The target was L-threonylcarbamoyladenylate synthase from unclassified Acidobacteriota.

Target sequence: MRSAGCRRPGSLLFVRDSRADPLRGTPRSSVMGMGYSRCRTPGYRRNPDVQQIQHIDPHGPDPVVIDRAAALLRAGELVAYPTETFYGLAGDPLNPEAVELIFAAKERPDRMALPLIAADREAVRSAVHEFSDSAERLAAALWPGALTLVLPASPALSPRLLGGGQTVGIRISPHAVALALARAFGSAIVATSANRSGQPAPMTAAEVRVALGGHVSLVLDGGPTRGGQASTVLDLTLNPPRLVRSGAVPVSVVEQVLGRRVT

Starting nanobody, numbered sequentially along the chain: EVQLVESGGGLVQPGGSLRLSCAASGFSFDYYMMSWVRQAPGKGLEWVATITASGSTKDYVDSVKGRFTISRDNAKKSLYLQMNSLRAEDTAVYYCARYNRLTNSFPYRGQGTLVTVSS

The two are predicted to dock like this:
């Protein structure tokens, strides 16, 4: 089975000439579907028997292992990683082909947007169009934490990621592996559970392997996650704000921080 | 607080060499991709080079390929740019910057170090 070895994200297509976007740093790995498609053979996935599971310290992740995982993401491949709740599936949110691989691996409905994890507030501000006073209050009080804020999306994000909408869910996770991966990648990463839609969210690397098999090039094994409730999802693009999903952060805590009710 | 301090700029003749250094502090340098960007007089910022967190992958704007080398020392929290075969068009203020795929502004960069290539 072929993998991202022929991929174009640091390849000739994205390092071609001085007309490339010179202020973005590494050549754009995600902007051209054709470049990614030709380099990455569509329909080929790593054989489940050759899927790599790499042990990683969940409290002090090895930067070399993290950099390897980030390189796979930049190549348009998928990586599974632990979070404070369940194992997540990462892909490049700027690369339409990587986003399609996530939807395919999960068998996810087309209209369901994919949420993101960011490493810090700079990465959040880069991924969103505006960051309201309500968002500032919630972030100051509850991030890092299991609270996902739905905010106006940056135009740089793939429309497919947004499920045809103009908003994106994002959080700063407290999990050291998720943070390290987002840092090394250089932006927010996709942060959906590493399971097929409708199936239980995985809490171990072994469960990820069973659920997704060869769709994932690397599983970062940080041991069992805590499970429990997924993140609370709050849509701040509406007035009043709307609770999209009850989760690990109680709505009463959200309302106390905001000083008002949500619907 | 993120701090990046560039040094090593100066006046050099065409064909000469300089080595720029950048000292980083206040963030987990080992986990971040880093870039050099430059601003020529009267021009906008131009990306020059980027290096991955481990140093495993390096990338350059075409105009400097084969002449410039980006490197890092994670133990010293330092980023470097070796500039050889310098040309007049390399004259610019050079900034050490934390990489961000989503913005061209490079908000985490130093104050810069001036490189002047003139005969």
């Amino acid at each position: 089975m072929r993998s991202a070895g022929c991929r174009r994200p640091g390849s000739l297509l994205f390092v071609r000439d001085s007309r490339a976007d010179p202020l973005r740093g590494t050549p754009r790995s995600s902007v051209m579907g054709m470049g990614y498609s030709r380099c990455r053979t569509p329909g080929y996935r790593r054989n489940p028997d050759v899927q790599q599971i790499q042990h990683i310290d969940p409290h002090g992740p090895d930067p070399v292992v993290i950099d390897r995982a980030a390189a796979l993401l930049r190549a348009g491949e998928l990586v599974a990683y632990p979070t404070e709740t369940f194992y997540g599936l990462a892909g490049d949110p700027l690369n339409p082909e990587a986003v399609e691989l996530i939807f395919a691996a999960k068998e996810r409905p087309d209209r369901m947007a994919l949420p993101l994890i960011a490493a810090d507030r700079e990465a959040v501000r880069s991924a969103v169009h505006e960051f309201s006073d309500s968002a500032e209050r919630l972030a100051a009080a509850l991030w890092p934490g299991a609270l996902t804020l739905v905010l106006p999306a940056s135009p740089a994000l793939s429309p497919r990621l947004l499920g045809g909408g103009q908003t994106v869910g994002i959080r700063i996770s407290p999990h050291a592996v998720a943070l390290a991966l987002a840092r090394a990648f250089g932006s927010a990463i996709v942060a959906t559970s590493a399971n097929r839609s409708g199936q239980p969210a995985p809490m171990t690397a072994a469960e990820v392997r069973v659920a997704l098999g060869g769709h994932v090039s690397l599983v970062l094994d940080g041991g069992p996650t805590r499970g429990g409730q997924a993140s609370t999802v709050l849509d701040l693009t509406l007035n009043p704000p709307r609770l999209v999903r009850s989760g690990a952060v109680p709505v009463s805590v959200v309302e106390q921080v905001l000083g008002r009710r949500v619907t | 607080e993120v701090q990046l301090v560039e040094s090593g700029g100066g006046l050099v003749q065409p064909g000469g060499s300089l080595r720029l250094s950048c000292a980083a502090s206040g963030f987990s340098f080992d986990y971040y991709m880093m870039s050099w960007v430059r601003q020529a007089p009267g021009k906008g910022l131009e990306w020059v080079a980027t290096i991955t967190a481990s140093g495993s992958t390096k990338d350059y704007v075409d105009s400097v390929k084969g002449r410039f080398t980006i490197s890092r020392d994670n133990a010293k929290k330092s980023l470097y740019l070796q500039m050889n075969s310098l040309r007049a068009e390399d004259t610019a203020v050079y900034y050490c910057a934390r990489y961000n795929r989503l913005t061209n502004s490079f908000p985490y960069r130093g104050q810069g170090t001036l490189v002047t290539v003139s005969s």

All structures and binding outcomes here were computed rather than measured.

## Step 1: Y99F

The binder's Tyr99, in CDR3, rested against target Gly186. Looking at Y99F, the predicted binding verdict was favorable, and this variant became the current lead. The binder shifted, Phe99 met target Leu13, and binder Ser28 and Thr103 picked up target Arg183 and Ser126, respectively. A ring without its hydroxyl probably suited the nonpolar leucine, though the repositioning may also have helped.

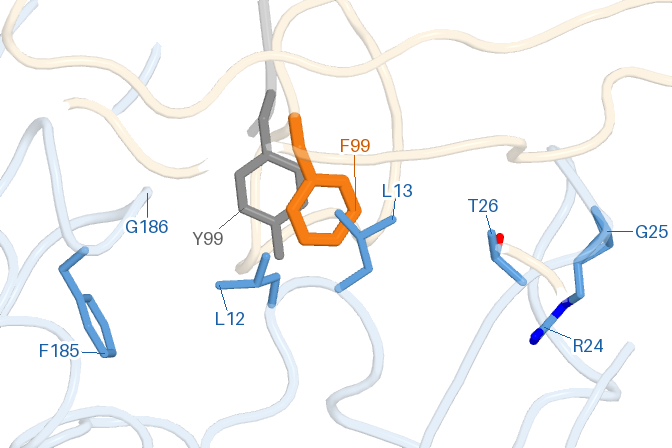
Y99F near target Leu13 and Gly186, with the old side chain gray, the new one orange and target residues blue. Throughout, dashed lines are the polar contacts of just the one model drawn; the description keeps to bonds found in a majority of the models.

## Step 2: F106L

Phe106 in CDR3 lay against target Leu23. With F106L, predicted binding diminished. Leu106 only grazed target Phe14 in a shifted pose, suggesting that the aromatic ring supplied reach that a smaller hydrophobic group lacked.

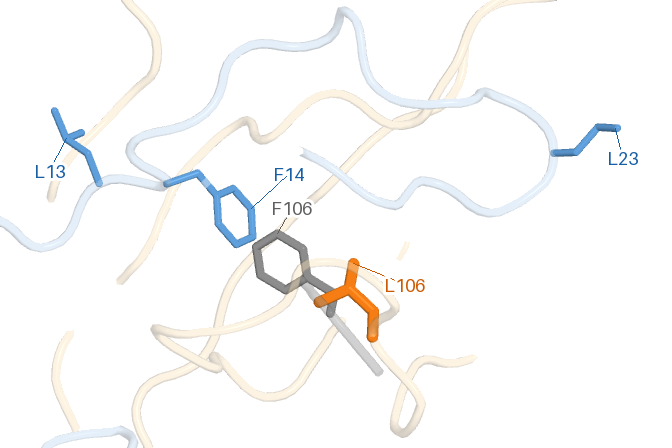
F106L with target Leu13, Phe14 and Leu23.

## Step 3: Y31D

Tyr31 in CDR1 hydrogen-bonded to the backbone of target Pro61 and nestled against Pro61, Pro63, Ala180 and Arg183. The predicted call for Y31D was sharply reduced binding. Asp31 kept a backbone hydrogen bond with target Ala184 and formed a salt bridge with Arg183, but lost the prolines and Ala180. The charge pair apparently could not replace the ring's broad packing.

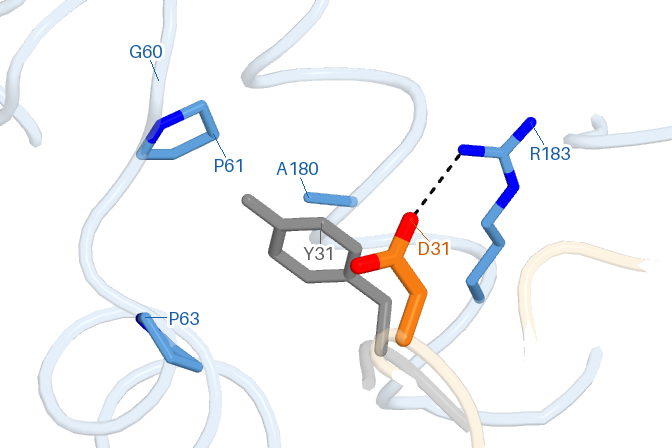
Y31D with target Pro61, Pro63, Ala180 and Arg183.

## Step 4: M33D

Met33 in CDR1 only brushed target Leu12, Ala184, Phe185 and Gly186. For M33D, the computed verdict was strongly unfavorable. The variant could not be placed reliably, so its contacts were unknown. A carboxylate may have been costly to pull out of water beside such nonpolar neighbors.

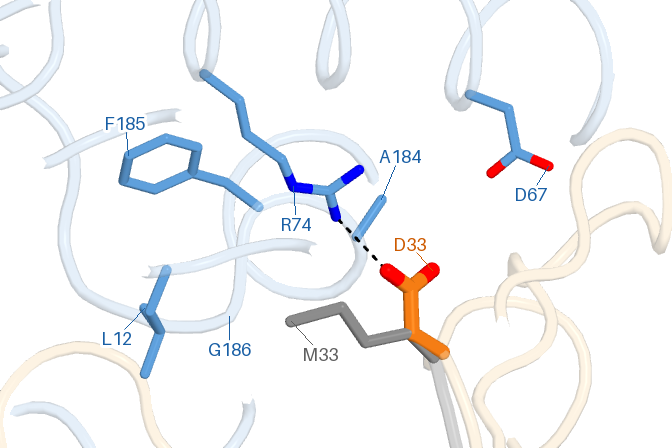
M33D with target Leu12, Ala184, Phe185 and Gly186.

## Step 5: T50N

Thr50 in CDR2 sat against target Leu12 and Leu13. In the T50N mutant, modelled binding fell steeply. The binder moved, and Asn50 found no stable partner. Threonine's methyl group probably fitted the leucines better than a polar amide did.

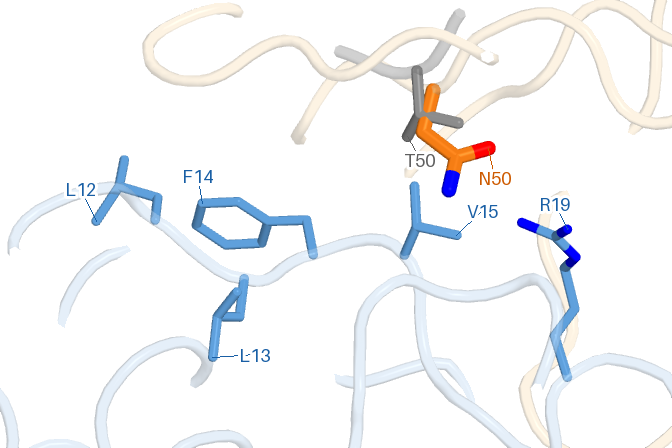
T50N beside the target stretch from Leu12 to Val15.

## Step 6: Y32T

Tyr32 in CDR1 hydrogen-bonded to target Asp120 and leaned on Arg183. The prediction for Y32T was essentially unchanged binding, and the current lead kept tyrosine. Thr32 lost the hydrogen bond but still touched target Arg183, so that bond seemed dispensable, unless the accompanying shift compensated for it.

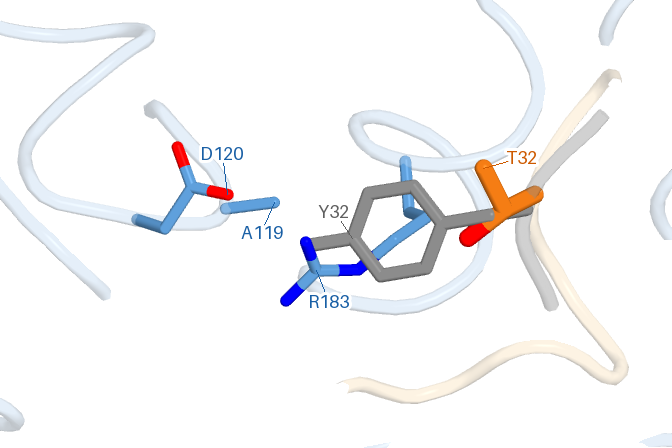
Y32T with target Ala119, Asp120 and Arg183.

## Step 7: T103D

Thr103 in CDR3 contacted target Ser126. Looking at T103D, the predicted verdict was heavily unfavorable. In the altered pose, Asp103 ended up near target Glu122, making repulsion between the negative charges a likely cause.

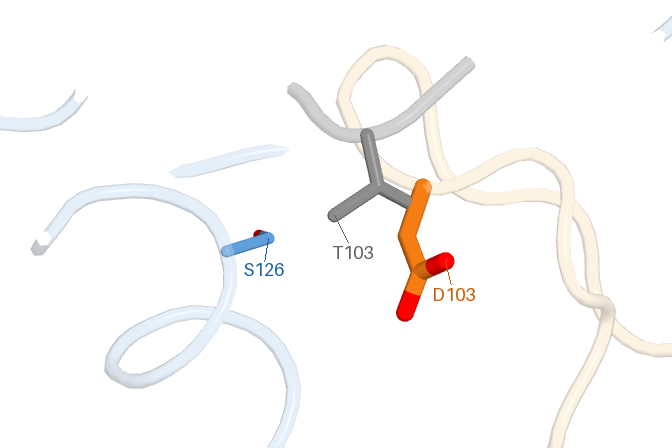
T103D with target Ser126.

## Step 8: N104L

Asn104 in CDR3 touched target Pro27. With N104L, expected binding weakened. Leu104 held no consistent contact, and binder Ser28 and Thr103 lost their partners as the pose moved. The added hydrophobic surface apparently found nothing to cover.

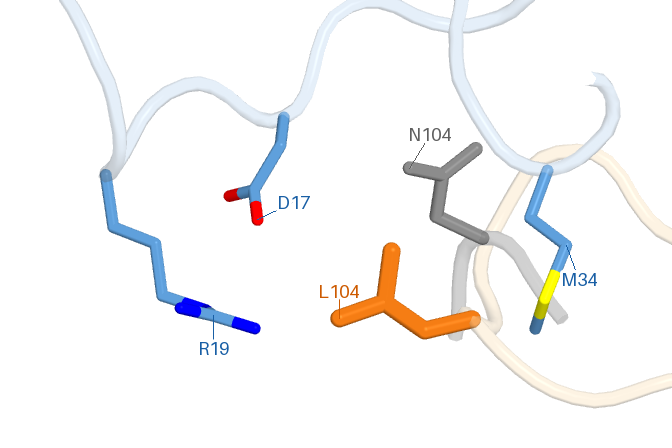
N104L with target Asp17, Arg19 and Met34, the old binder overlaid on the new pose.

## Step 9: Y31V

This change put a short, branched side chain where binder Tyr31 had spanned target Pro61, Pro63, Ala180 and Arg183. The computed call was greatly reduced binding. No trustworthy pose emerged. Taken with Y31D, this suggested that the site needed a large ring, with hydrophobicity alone being insufficient.

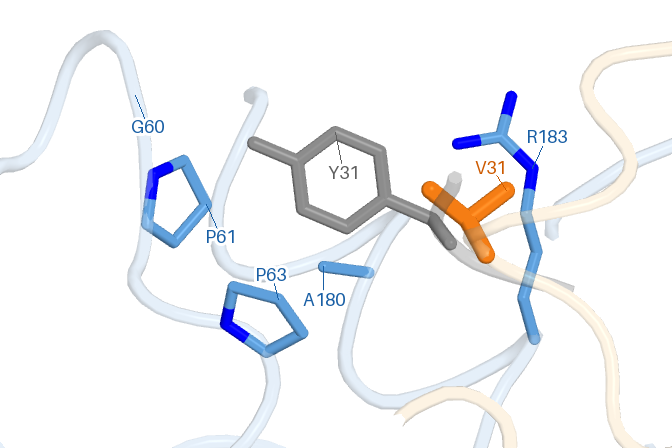
Y31V with target Pro61, Pro63, Ala180 and Arg183.

## Step 10: Y31F

Y31F removed only the hydroxyl through which binder Tyr31 bonded to the target's Pro61 backbone. The predicted binding verdict was unfavorable. Phe31 preserved the ring packing and the backbone bond to target Ala184, which probably explained why it fared less badly than aspartate or valine. The remaining deficit pointed to a contribution from the hydroxyl itself.

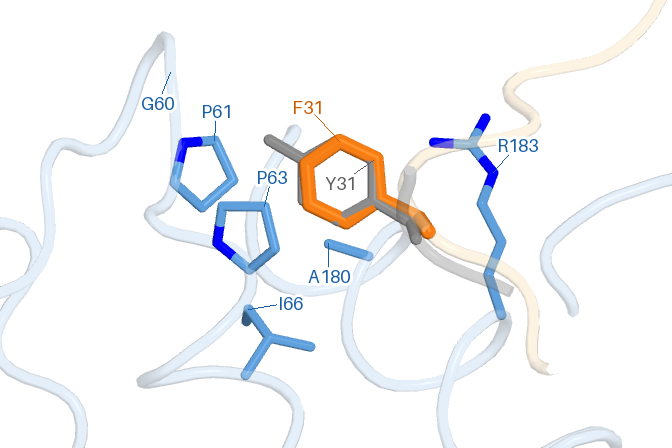
Y31F with target Pro61, Pro63, Ile66 and Arg183.

## Step 11: L102K

Leu102 in CDR3 was tucked against target Leu94, Ser126 and Ala127. In the L102K mutant, predicted binding dropped sharply. There was no dependable pose to inspect, but a charged amine would plausibly be a poor match for this largely nonpolar patch.

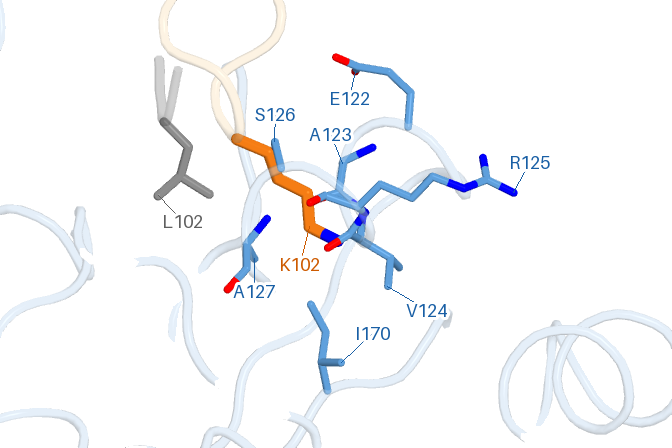
L102K overlaid on the earlier design's pose, with target Glu122, Ser126 and Ala127.

## Step 12: K58I

Lys58 in CDR2 made only glancing contact with target Leu12. The predicted call for K58I was enhanced binding, so the current lead became Y99F+K58I. Ile58 had no persistent target contact, and the contacts did not explain the gain.

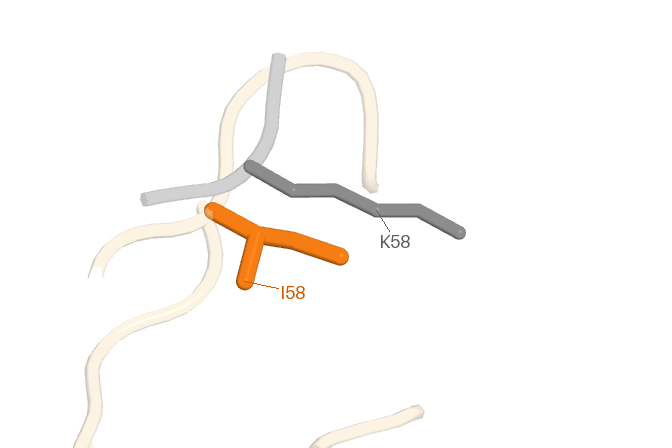
K58I, with no target residue close enough to be drawn.

## Step 13: R101W

Arg101 in CDR3 formed a salt bridge with target Asp92, lay along Arg74, Phe185 and Gly186, and shared a backbone hydrogen bond with Gly186. For R101W, the modelled verdict was unfavorable. Trp101 retained the packing and backbone bond and even reached target Arg28, but the salt bridge was gone. That charge pair seemed to be worth more than the added contacts.

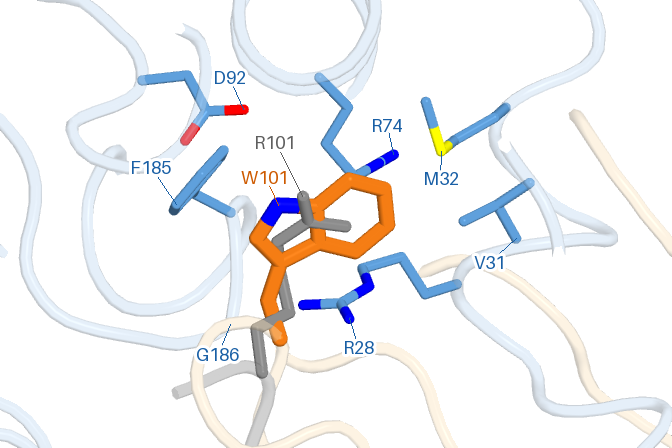
R101W with target Arg28, Arg74, Asp92, Phe185 and Gly186.

## Step 14: A53G

Ala53 in CDR2 hydrogen-bonded through its backbone to target Asp67. With A53G, predicted binding improved, and the change joined the current lead. Gly53 kept the same bond in a shifted pose. Glycine's backbone freedom may have eased the loop around the aspartate, although the contacts alone showed no reason for the gain.

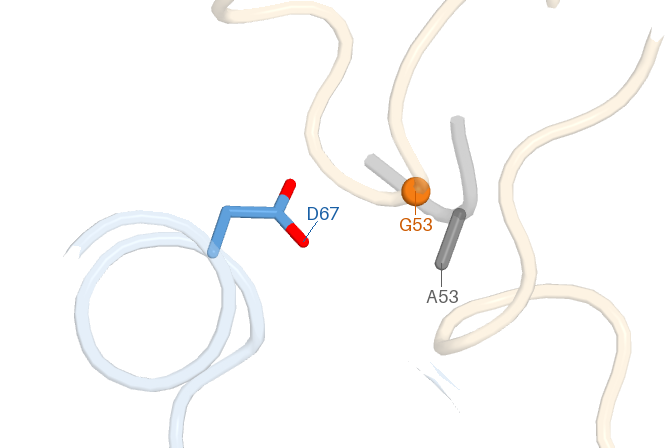
A53G with target Asp67.

## Step 15: L102E

L102E placed an acid where binder Leu102 met target Leu94, Ser126 and Ala127. The computed call was much weaker binding. Glu102 touched the same residues, while neighboring Thr103 lost target Ser126. Since lysine had also fared badly, the likely problem was burying a charge of either sign.

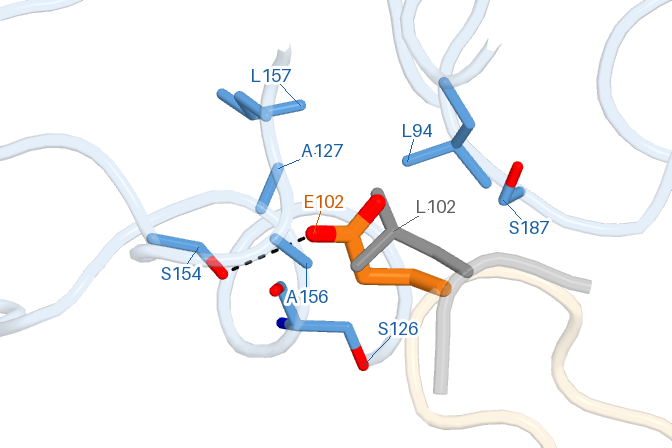
L102E with target Leu94, Ser126, Ala127 and Leu157.

## Step 16: S105H

Ser105 in CDR3 just skimmed target Leu23. Looking at S105H, the predicted binding verdict was unfavorable. His105 made no lasting contact, while binder Leu102 gained target Ser187 and binder Thr103 lost target Ser126. The bulkier ring may have nudged the loop, but the contacts left the cause unclear.

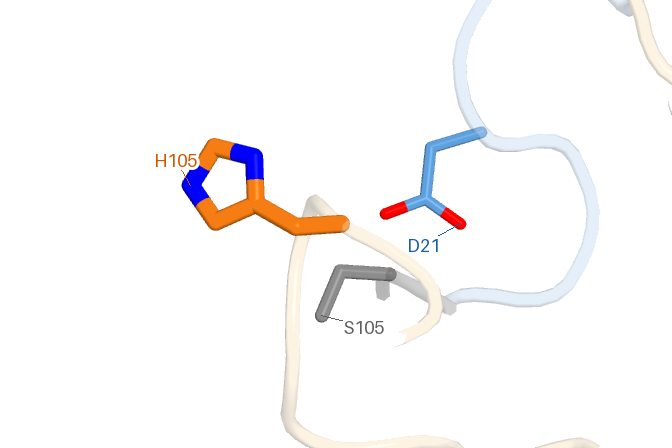
S105H with target Asp21, the old binder overlaid on the new pose.

## The best design and what the target wanted

The best design was A53G+K58I+Y99F. It had a confidently modelled interface and was predicted to bind far better than the start.

Final sequence: EVQLVESGGGLVQPGGSLRLSCAASGFSFDYYMMSWVRQAPGKGLEWVATITGSGSTIDYVDSVKGRFTISRDNAKKSLYLQMNSLRAEDTAVYYCARFNRLTNSFPYRGQGTLVTVSS

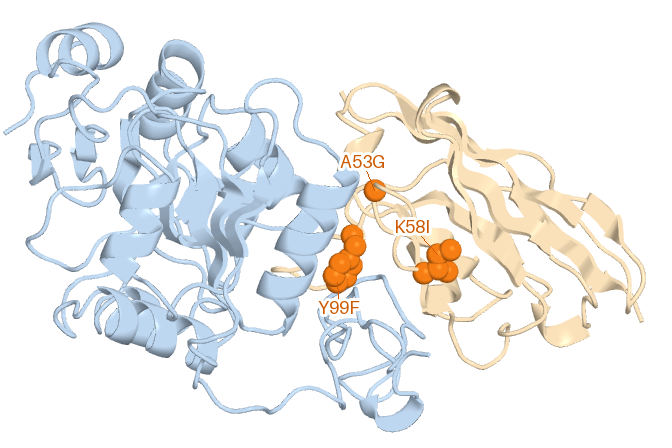
The final complex, with the target pale blue, the binder pale orange and the side chains differing from the start as orange spheres.

The predictions favored tyrosine at binder position 31, with its ring against target Pro61, Pro63, Ala180 and Arg183 and its hydroxyl on the Pro61 backbone. In CDR3, they favored Arg101 paired with target Asp92, nonpolar Leu102 against target Leu94 and Ala127, and phenylalanine at 99 and 106. Binder Met33 and Thr50 suited the area around target Leu12, while CDR2 hydrogen-bonded to target Asp67. Gly53 and Ile58 were preferred for less evident reasons, and position 32 tolerated threonine.

The predictions argued most strongly against a small side chain at binder position 31, an acid at 33 or 103, asparagine at 50, and either charge at 102. Leucine at 104 and histidine at 105 carried smaller penalties. Charge appeared useful where it had an opposite partner and sacrificed no packing, as at Arg101, and costly where it faced nonpolar surface or a like charge.